# Side-chain swaps in a minibinder against Baekduia soli DsbA

The target is disulfide bond formation protein DsbA from Baekduia soli: MCTGYGPRTPVDEPRTLTSAPLPGLRDDDHVRGTGELVVMYGDFSCPRCAVVALELAHGGDRVAFRHFALKARHPRAVALARAAEAAALQDAFWAFHDALFSDQGHIDDPHLWQRCATLGLDVARFDADRRSDAVARRVARDLQEGMRAGVTATPALLRPR

The starting design is a 79-residue minibinder: QEEEEEKRALIARLRKKGLSKAAIEWFIAAARRIMRQPRRSGGASAEEVREEFEILFILAIEFDEEIKDDEERERRRRQ

Folding the sequences together gives this model.
Amino acid sequence: MCTGYGPRTPVDEPRTLTSAPLPGLRDDDHVRGTGELVVMYGDFSCPRCAVVALELAHGGDRVAFRHFALKARHPRAVALARAAEAAALQDAFWAFHDALFSDQGHIDDPHLWQRCATLGLDVARFDADRRSDAVARRVARDLQEGMRAGVTATPALLRPR
Amino acid sequence: QEEEEEKRALIARLRKKGLSKAAIEWFIAAARRIMRQPRRSGGASAEEVREEFEILFILAIEFDEEIKDDEERERRRRQ
């Protein structure tokens, strides 16, 4: 659990991790890699999510990433999820995803703009899109879907049987 | 028993705050999952469970806020 509240659990624990039936892929899921699919519910402010997401990336695992962002857990969680979706509208979801998880100490707006510039993104468009209702709806959908699937903490990994 | 009473008290508080059915159901499911889990230290304490319930209570409130915000966005989009 990536909350930082109290000593109840290790940061990243898989109390929500189960051997569940394969979650359905959607046409708009962010997917990369090859092999058996893992669906990850994650939060860009969560230190354990960074470890797991980068391990999956290094292994080349086939991953669908979905947001599970709550401000009470991490103050920037929702803003970062929306930023990644804004980058996704310019075909840069995974590049932005990896940049965020590789450096969780630099998640304020000036650094987000710098990452956009480094990736060659249109910064004005990024800034408008991350505030858009469309991005907000996408992030909210992932949260609601994750909660209905029983996710209570991040990271949560769902695998086909 | 003490844990069950604390859970019921928190549910009552969430209902009094007017949380949506979905947010309350999520809290109930999450609290039950915590109650069923083995403790990592080899012995559960009422304090550890209470702390986890307080975190879930805050998260349920935020979840409810997001549900309501999303419903309002959908209402505006359909108009």

The site combines a helical face of DsbA, running from Asp133 through Ala140, Leu143 and Gln144 to Met147, with loops at Phe68–Arg73 and Gly150–Thr152. The binder sets helix 2 against the Gly150 loop and lays helix 3 along the other loop and the helical face. Both chains have an Arg73, so watch which is meant.

Every structure and outcome here is a computed view of the interface, with no laboratory measurement behind it. Each step is judged against the template, the best design so far.

## Step 1: I58F/R73N

With I58F/R73N, the predicted affinity of the binder for the target falls sharply, and the starting design remains the template. There, binder Ile58 grazes target Ala72, while binder Arg73 rests on target Asp133 and Ala136, near the like charge of Arg82. The variant cannot be placed reliably, so we have no new contacts to read and cannot tell whether the bulky ring, the shorter neutral amide or both are responsible.

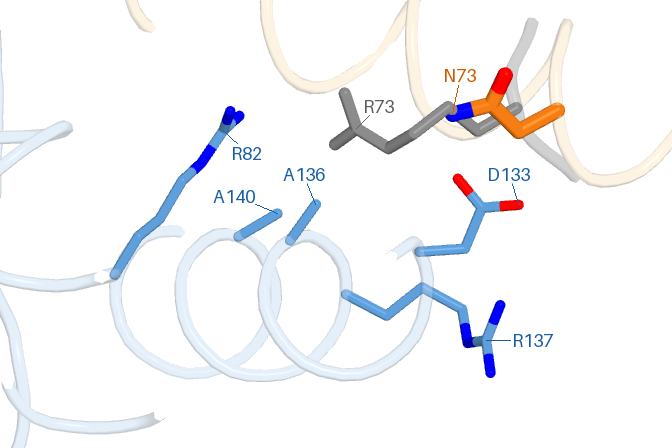
R73N near target Arg82, Asp133 and Ala136, with the old side chain gray, the new one orange and target residues blue. Here and below, any dashes link polar atoms that lie close in one sampled model; the discussion ignores those that don't recur across predictions.

## Step 2: I55M

The effect of I55M on predicted binding is positive, and this becomes the template. Ile55, on binder helix 3, has no lasting contact with the target, whereas methionine reaches target Ala72. The binder shifts, bringing its Leu59 against Ala72 too. A longer, unbranched side chain probably fits more easily around that small loop residue.

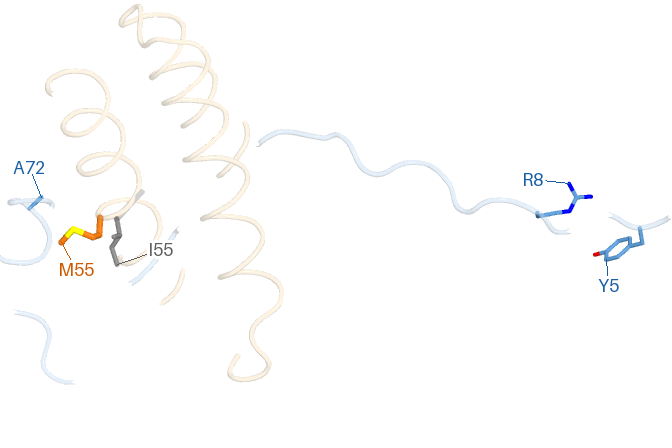
I55M with target Tyr5, Arg8 and Ala72.

## Step 3: R32Y

Here we examine R32Y. Modelled binding is essentially unaffected, so the template keeps arginine. Arg32 on binder helix 2 makes no steady contact, while the tyrosine lies against target Leu17. Elsewhere, binder Glu66 comes away from target Ala140. The changes may cancel, or this peripheral contact may simply be worth little.

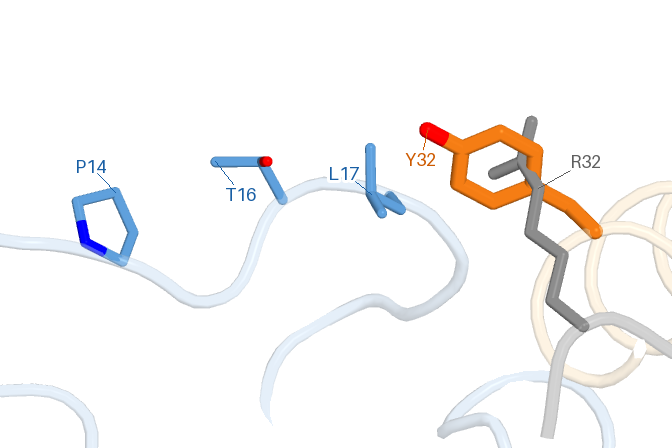
R32Y with target Pro14, Thr16 and Leu17.

## Step 4: E62Q

With E62Q introduced, the computed affinity drops, and the swap is discarded. Binder Glu62 sits against target Leu70 and Lys71 and hydrogen-bonds to the backbone of Lys71 and Ala72. Glutamine bonds instead to the backbone of Ala69 and Lys71, and leans on Lys71 and Leu143.

The binder moves as well: its Trp26 trades a backbone bond to target Val151 for one to Met147, and its Met55 moves from target Ala72 to Arg73. A carboxylate accepts hydrogen bonds through both oxygens, so replacing one with a donor plausibly favors a different, poorer register on the loop.

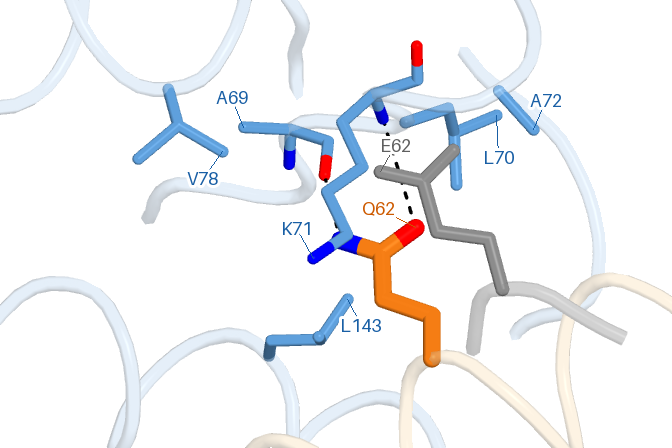
E62Q with target Ala69, Leu70, Lys71, Ala72 and Leu143.

## Step 5: L56Y

With L56Y, the predicted affinity rises, giving a new template. Binder Leu56 only brushes target Arg73, but tyrosine lies against target Thr152 and hydrogen-bonds to its backbone. The ring and hydroxyl seem to give helix 3 the reach to grip the loop that helix 2 already holds. The pose adjusts, and binder Met55 leaves target Ala72.

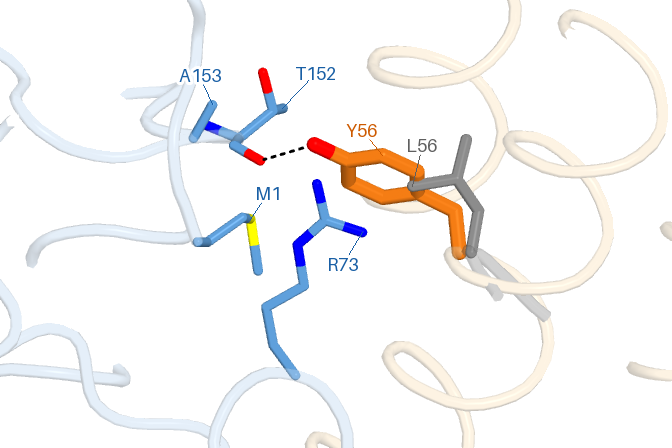
L56Y with target Arg73, Thr152 and Ala153.

## Step 6: A29P/F63I

The effect of A29P/F63I on modelled binding is strongly negative, and neither swap is kept. Binder Ala29 touches target Leu17, a contact that proline loses. Binder Phe63 covers target Leu143 and Met147, whereas isoleucine meets Leu70 and Met147.

In the shifted pose, binder Trp26 and Ala30 leave target Thr152, and Trp26 loses its bond to target Val151. Proline may distort helix 2, and isoleucine offers less surface than a ring, but the two effects cannot be separated.

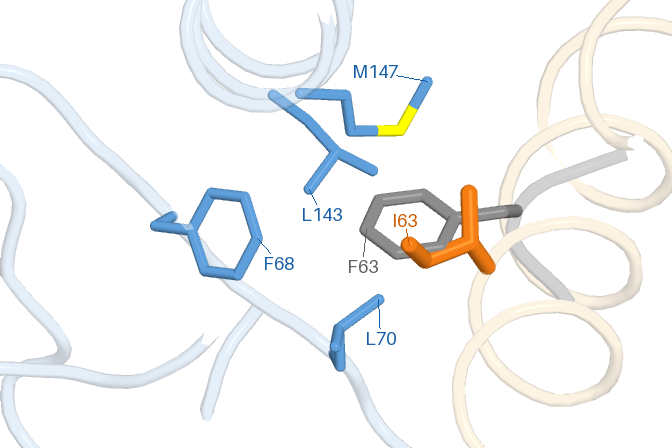
F63I with target Phe68, Leu70, Leu143 and Met147.

## Step 7: W26H

Next comes W26H. Predicted binding is greatly diminished, and the template stands. Binder Trp26 fits against target Phe68, Met147 and Thr152 while hydrogen-bonding to the Val151 backbone. With histidine, no dependable pose emerges. Histidine can also donate a hydrogen bond, so what is missing is probably the indole's reach and broad hydrophobic face.

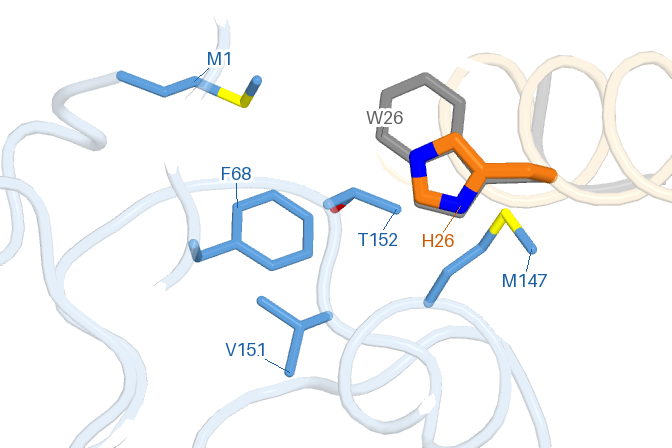
W26H laid onto the earlier design's pose, with target Phe68, Met147, Val151 and Thr152.

## Step 8: E66V/D70E

With E66V/D70E introduced, the computed affinity rises, and both swaps enter the template. Binder Glu66 contacts target Leu143, while valine nestles among Ala140, Leu143 and Gln144. Binder Asp70 rests on target Ala140 and hydrogen-bonds to Gln144, whereas glutamate only skims these and Arg137.

Further along, binder Arg73 gains a salt bridge to target Asp133 and escapes the nearby charge of Arg82. Putting a compact hydrophobe on a largely nonpolar patch is an attractive explanation, though neither swap is tested alone.

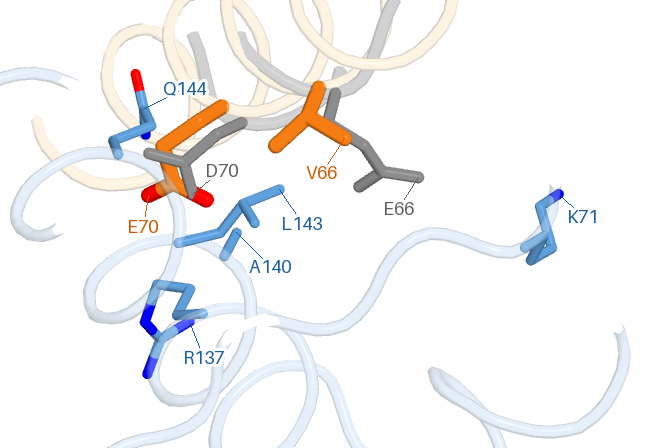
E66V/D70E with target Arg137, Ala140, Leu143 and Gln144.

## Step 9: L59M/R73H

With L59M/R73H, the predicted affinity stays about where it was, and the template is unchanged. At binder position 59, methionine keeps leucine's contacts with target Leu70 and Arg73 but gives up Ala72, which binder Ile58 picks up. Binder His73 still lies against target Arg137 and replaces the salt bridge to Asp133 with a hydrogen bond. Binder Tyr56 loses a hydrogen bond that it makes to target Arg73 in the template. These look like modest exchanges with little net effect.

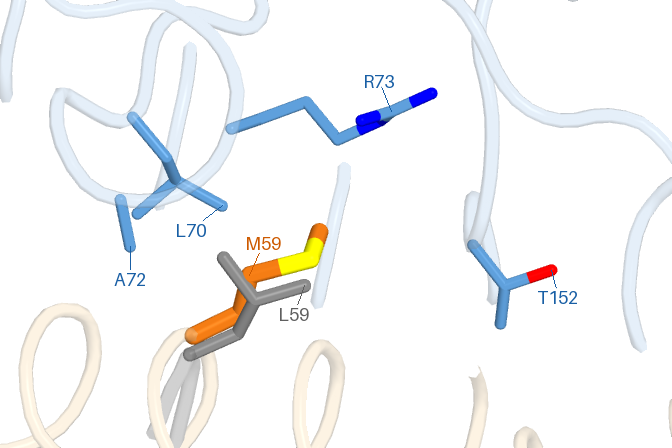
L59M with target Leu70, Ala72 and Arg73.

## Step 10: W26A/A29I

The effect of W26A/A29I on computed binding is heavily negative, so the pair is dropped. Binder Ala26 scarcely reaches target Met147 and Thr152, and its methyl cannot replace tryptophan's bond to Val151. Binder Ile29, replacing an alanine with no steady contact in this template, only grazes target Gly150 and Thr152, and the pose shifts. Given step 7, losing the indole is the likelier cause, although isoleucine may contribute.

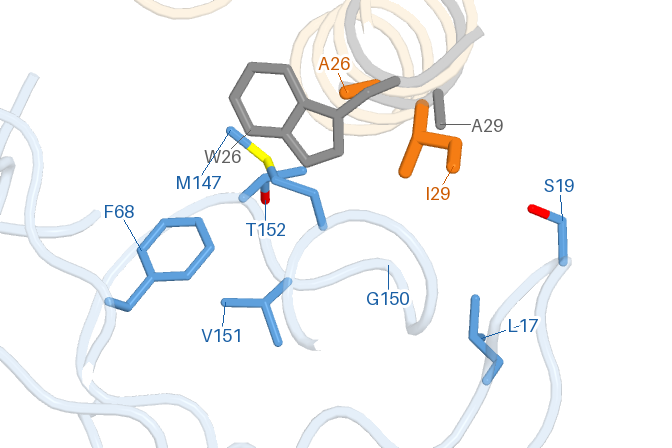
W26A/A29I with target Met147, Gly150, Val151 and Thr152.

## Step 11: I58A

Here the swap is I58A. Modelled binding is much the same, and the template retains isoleucine. Either side chain makes only glancing contact with target Ala72, suggesting that isoleucine's bulk adds little. Binder Glu52 and Met55 gain a salt bridge and packing, respectively, with target Arg73, while binder Ile67 leaves target Gln144.

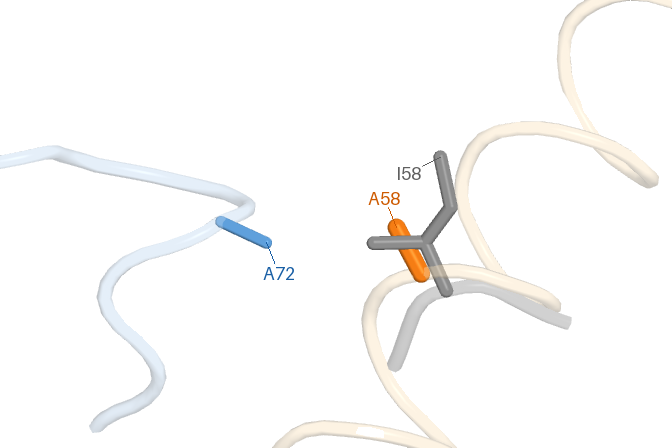
I58A with target Ala72.

## Step 12: R77Q

With R77Q introduced, the predicted affinity holds roughly steady, and the swap is not adopted. Binder Arg77, near the end of helix 3, lies against target Arg137 despite their like charges. Glutamine removes the repulsion but also most of the contact, so the two may offset each other.

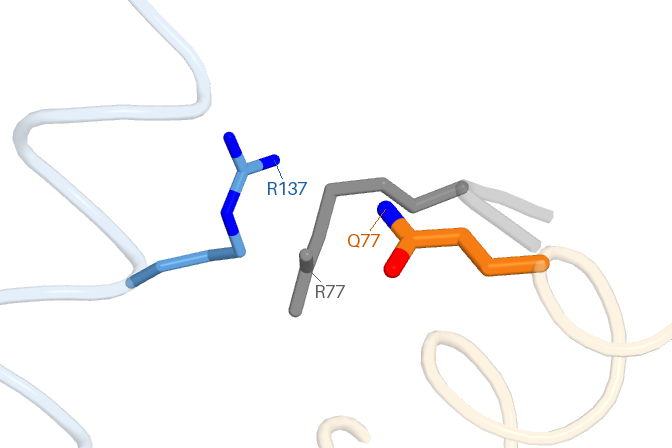
R77Q with target Arg137.

## Step 13: I34L/G43R/L59M

With I34L/G43R/L59M, the computed affinity rises, and all three pass into the template. Binder positions 34 and 43 have no persistent target contact before or after. Met59 keeps leucine's hold on target Leu70 and Arg73 and exchanges Ala72 for Phe68.

Around it, binder Glu52 forms a salt bridge with target Arg73, and binder Met55 settles on target Ala72 and Arg73. Binder Ala30 leaves target Thr152, and binder Tyr56 loses its hydrogen bonds to target Arg73 and Thr152. Flexible methionine often sits well against aromatic rings, but L59M brought no gain in the step 9 pair. The other swaps may therefore matter indirectly, perhaps through the way the helices sit together.

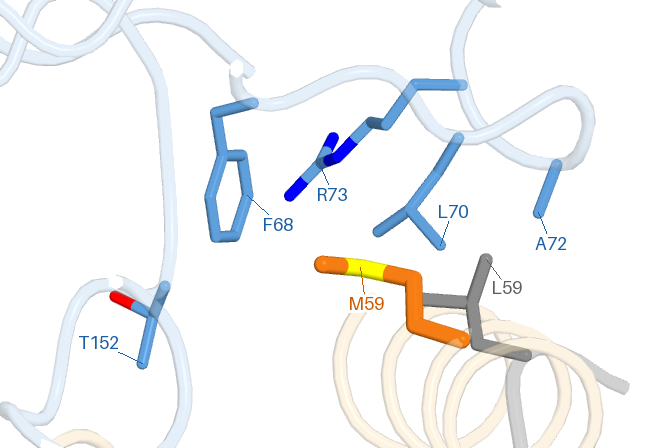
L59M with target Phe68, Leu70, Ala72 and Arg73.

## Step 14: K21P

The effect of K21P on predicted binding is about neutral, and lysine stays in the template. Neither residue engages the target. Position 21 lies early in binder helix 2, where proline is generally easier to accommodate than in mid-helix.

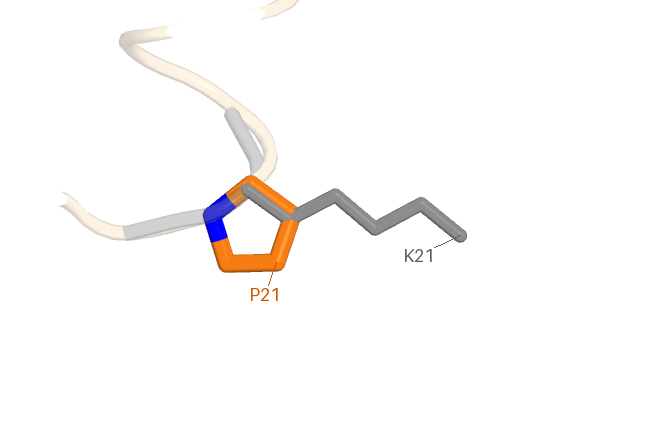
K21P, with no target residue close enough to be drawn.

## Step 15: R33L/E62A

Now consider R33L/E62A. Modelled binding is severely diminished, and both swaps are set aside. Binder Arg33 hydrogen-bonds to target Thr152 and the Gly150 backbone, whereas leucine offers only nonpolar contact with Leu17. Binder Ala62 hardly reaches target Leu70 and loses glutamate's bonds to the Lys71 and Ala72 backbone. Binder Glu70 also lifts off target Arg137 and Ala140.

Releasing polar anchors on both loops at once probably explains the fall. Step 4 independently supports a role for Glu62, but the share due to Arg33 is unknown.

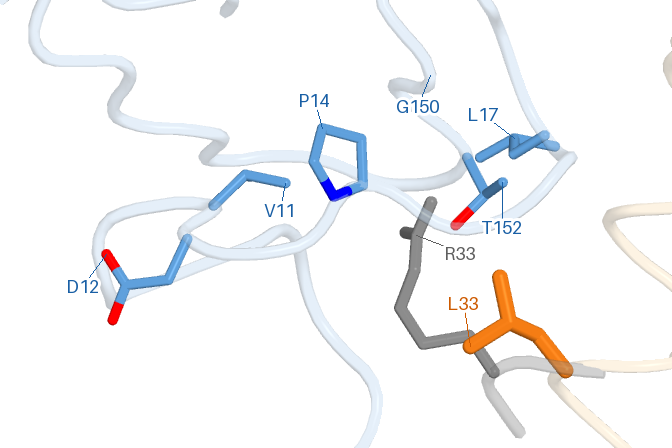
R33L with target Leu17, Gly150 and Thr152.

## Step 16: R50I/R73H

With R50I/R73H introduced, the predicted affinity hardly moves, and the template stays. Binder position 50 makes no steady target contact with either side chain. Binder His73 remains against target Arg137 but loses arginine's packing and salt bridge with Asp133. The pose shifts, parting binder Arg77 from the like charge of target Arg137. As in step 9, the salt bridge appears dispensable.

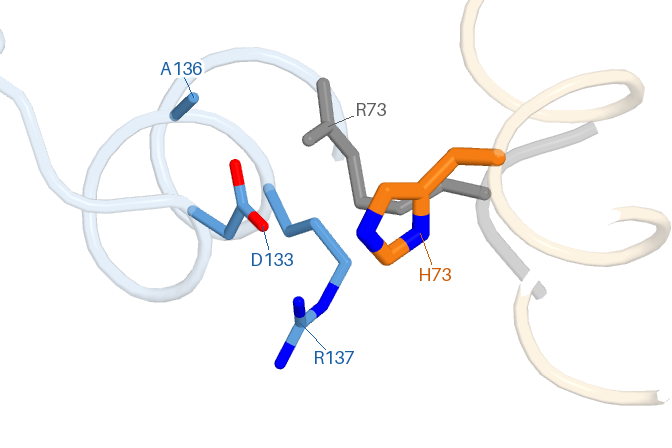
R73H with target Asp133, Ala136 and Arg137.

## The best design

The best design is the template from step 13, carrying I34L/G43R/I55M/L56Y/L59M/E66V/D70E. It is predicted to bind far better than the start, and its interface is modelled with confidence.

Its sequence is: QEEEEEKRALIARLRKKGLSKAAIEWFIAAARRLMRQPRRSGRASAEEVREEFEMYFIMAIEFDEVIKDEEERERRRRQ

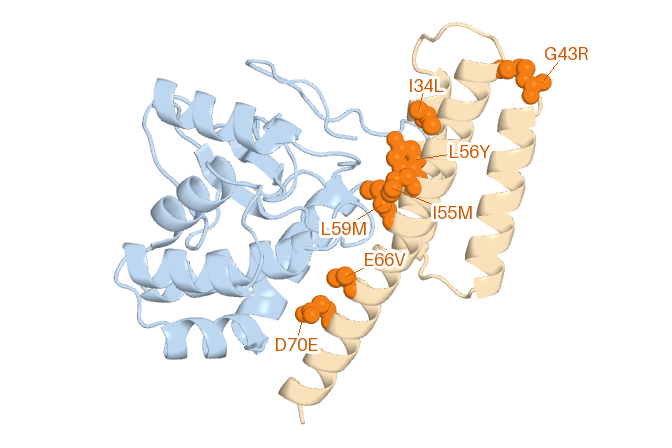
The whole final complex, with the target pale blue, the binder pale orange and side chains that differ from the start as orange spheres.

## What this target wants from a binder

The predictions favor a binder that satisfies the exposed backbone of both target loops. The clearest cases are binder Trp26, a large aromatic donor that covers target Met147 and Thr152 and bonds to Val151, and binder Glu62, a carboxylate facing the backbone of target Lys71 and Ala72. Binder Arg33 and Phe63 also look worth keeping, though each is changed only in a pair.

Around these anchors, the predictions favor side chains with reach on helix 3: methionine at 55 against target Ala72, and tyrosine at 56 against target Thr152, where its packing outlasts its hydrogen bonds. A flexible Met59 near target Phe68 and a compact Val66 on the Ala140–Gln144 patch belong to favorable combinations, without individual proof.

The swaps tried at binder positions 21, 32, 50 and 77 change predicted binding little, as do alanine at 58 and histidine at 73. The things to avoid are shrinking Trp26, neutralizing Glu62, and the pairs I58F/R73N and A29P/F63I, the latter of which puts proline in the middle of an interface helix.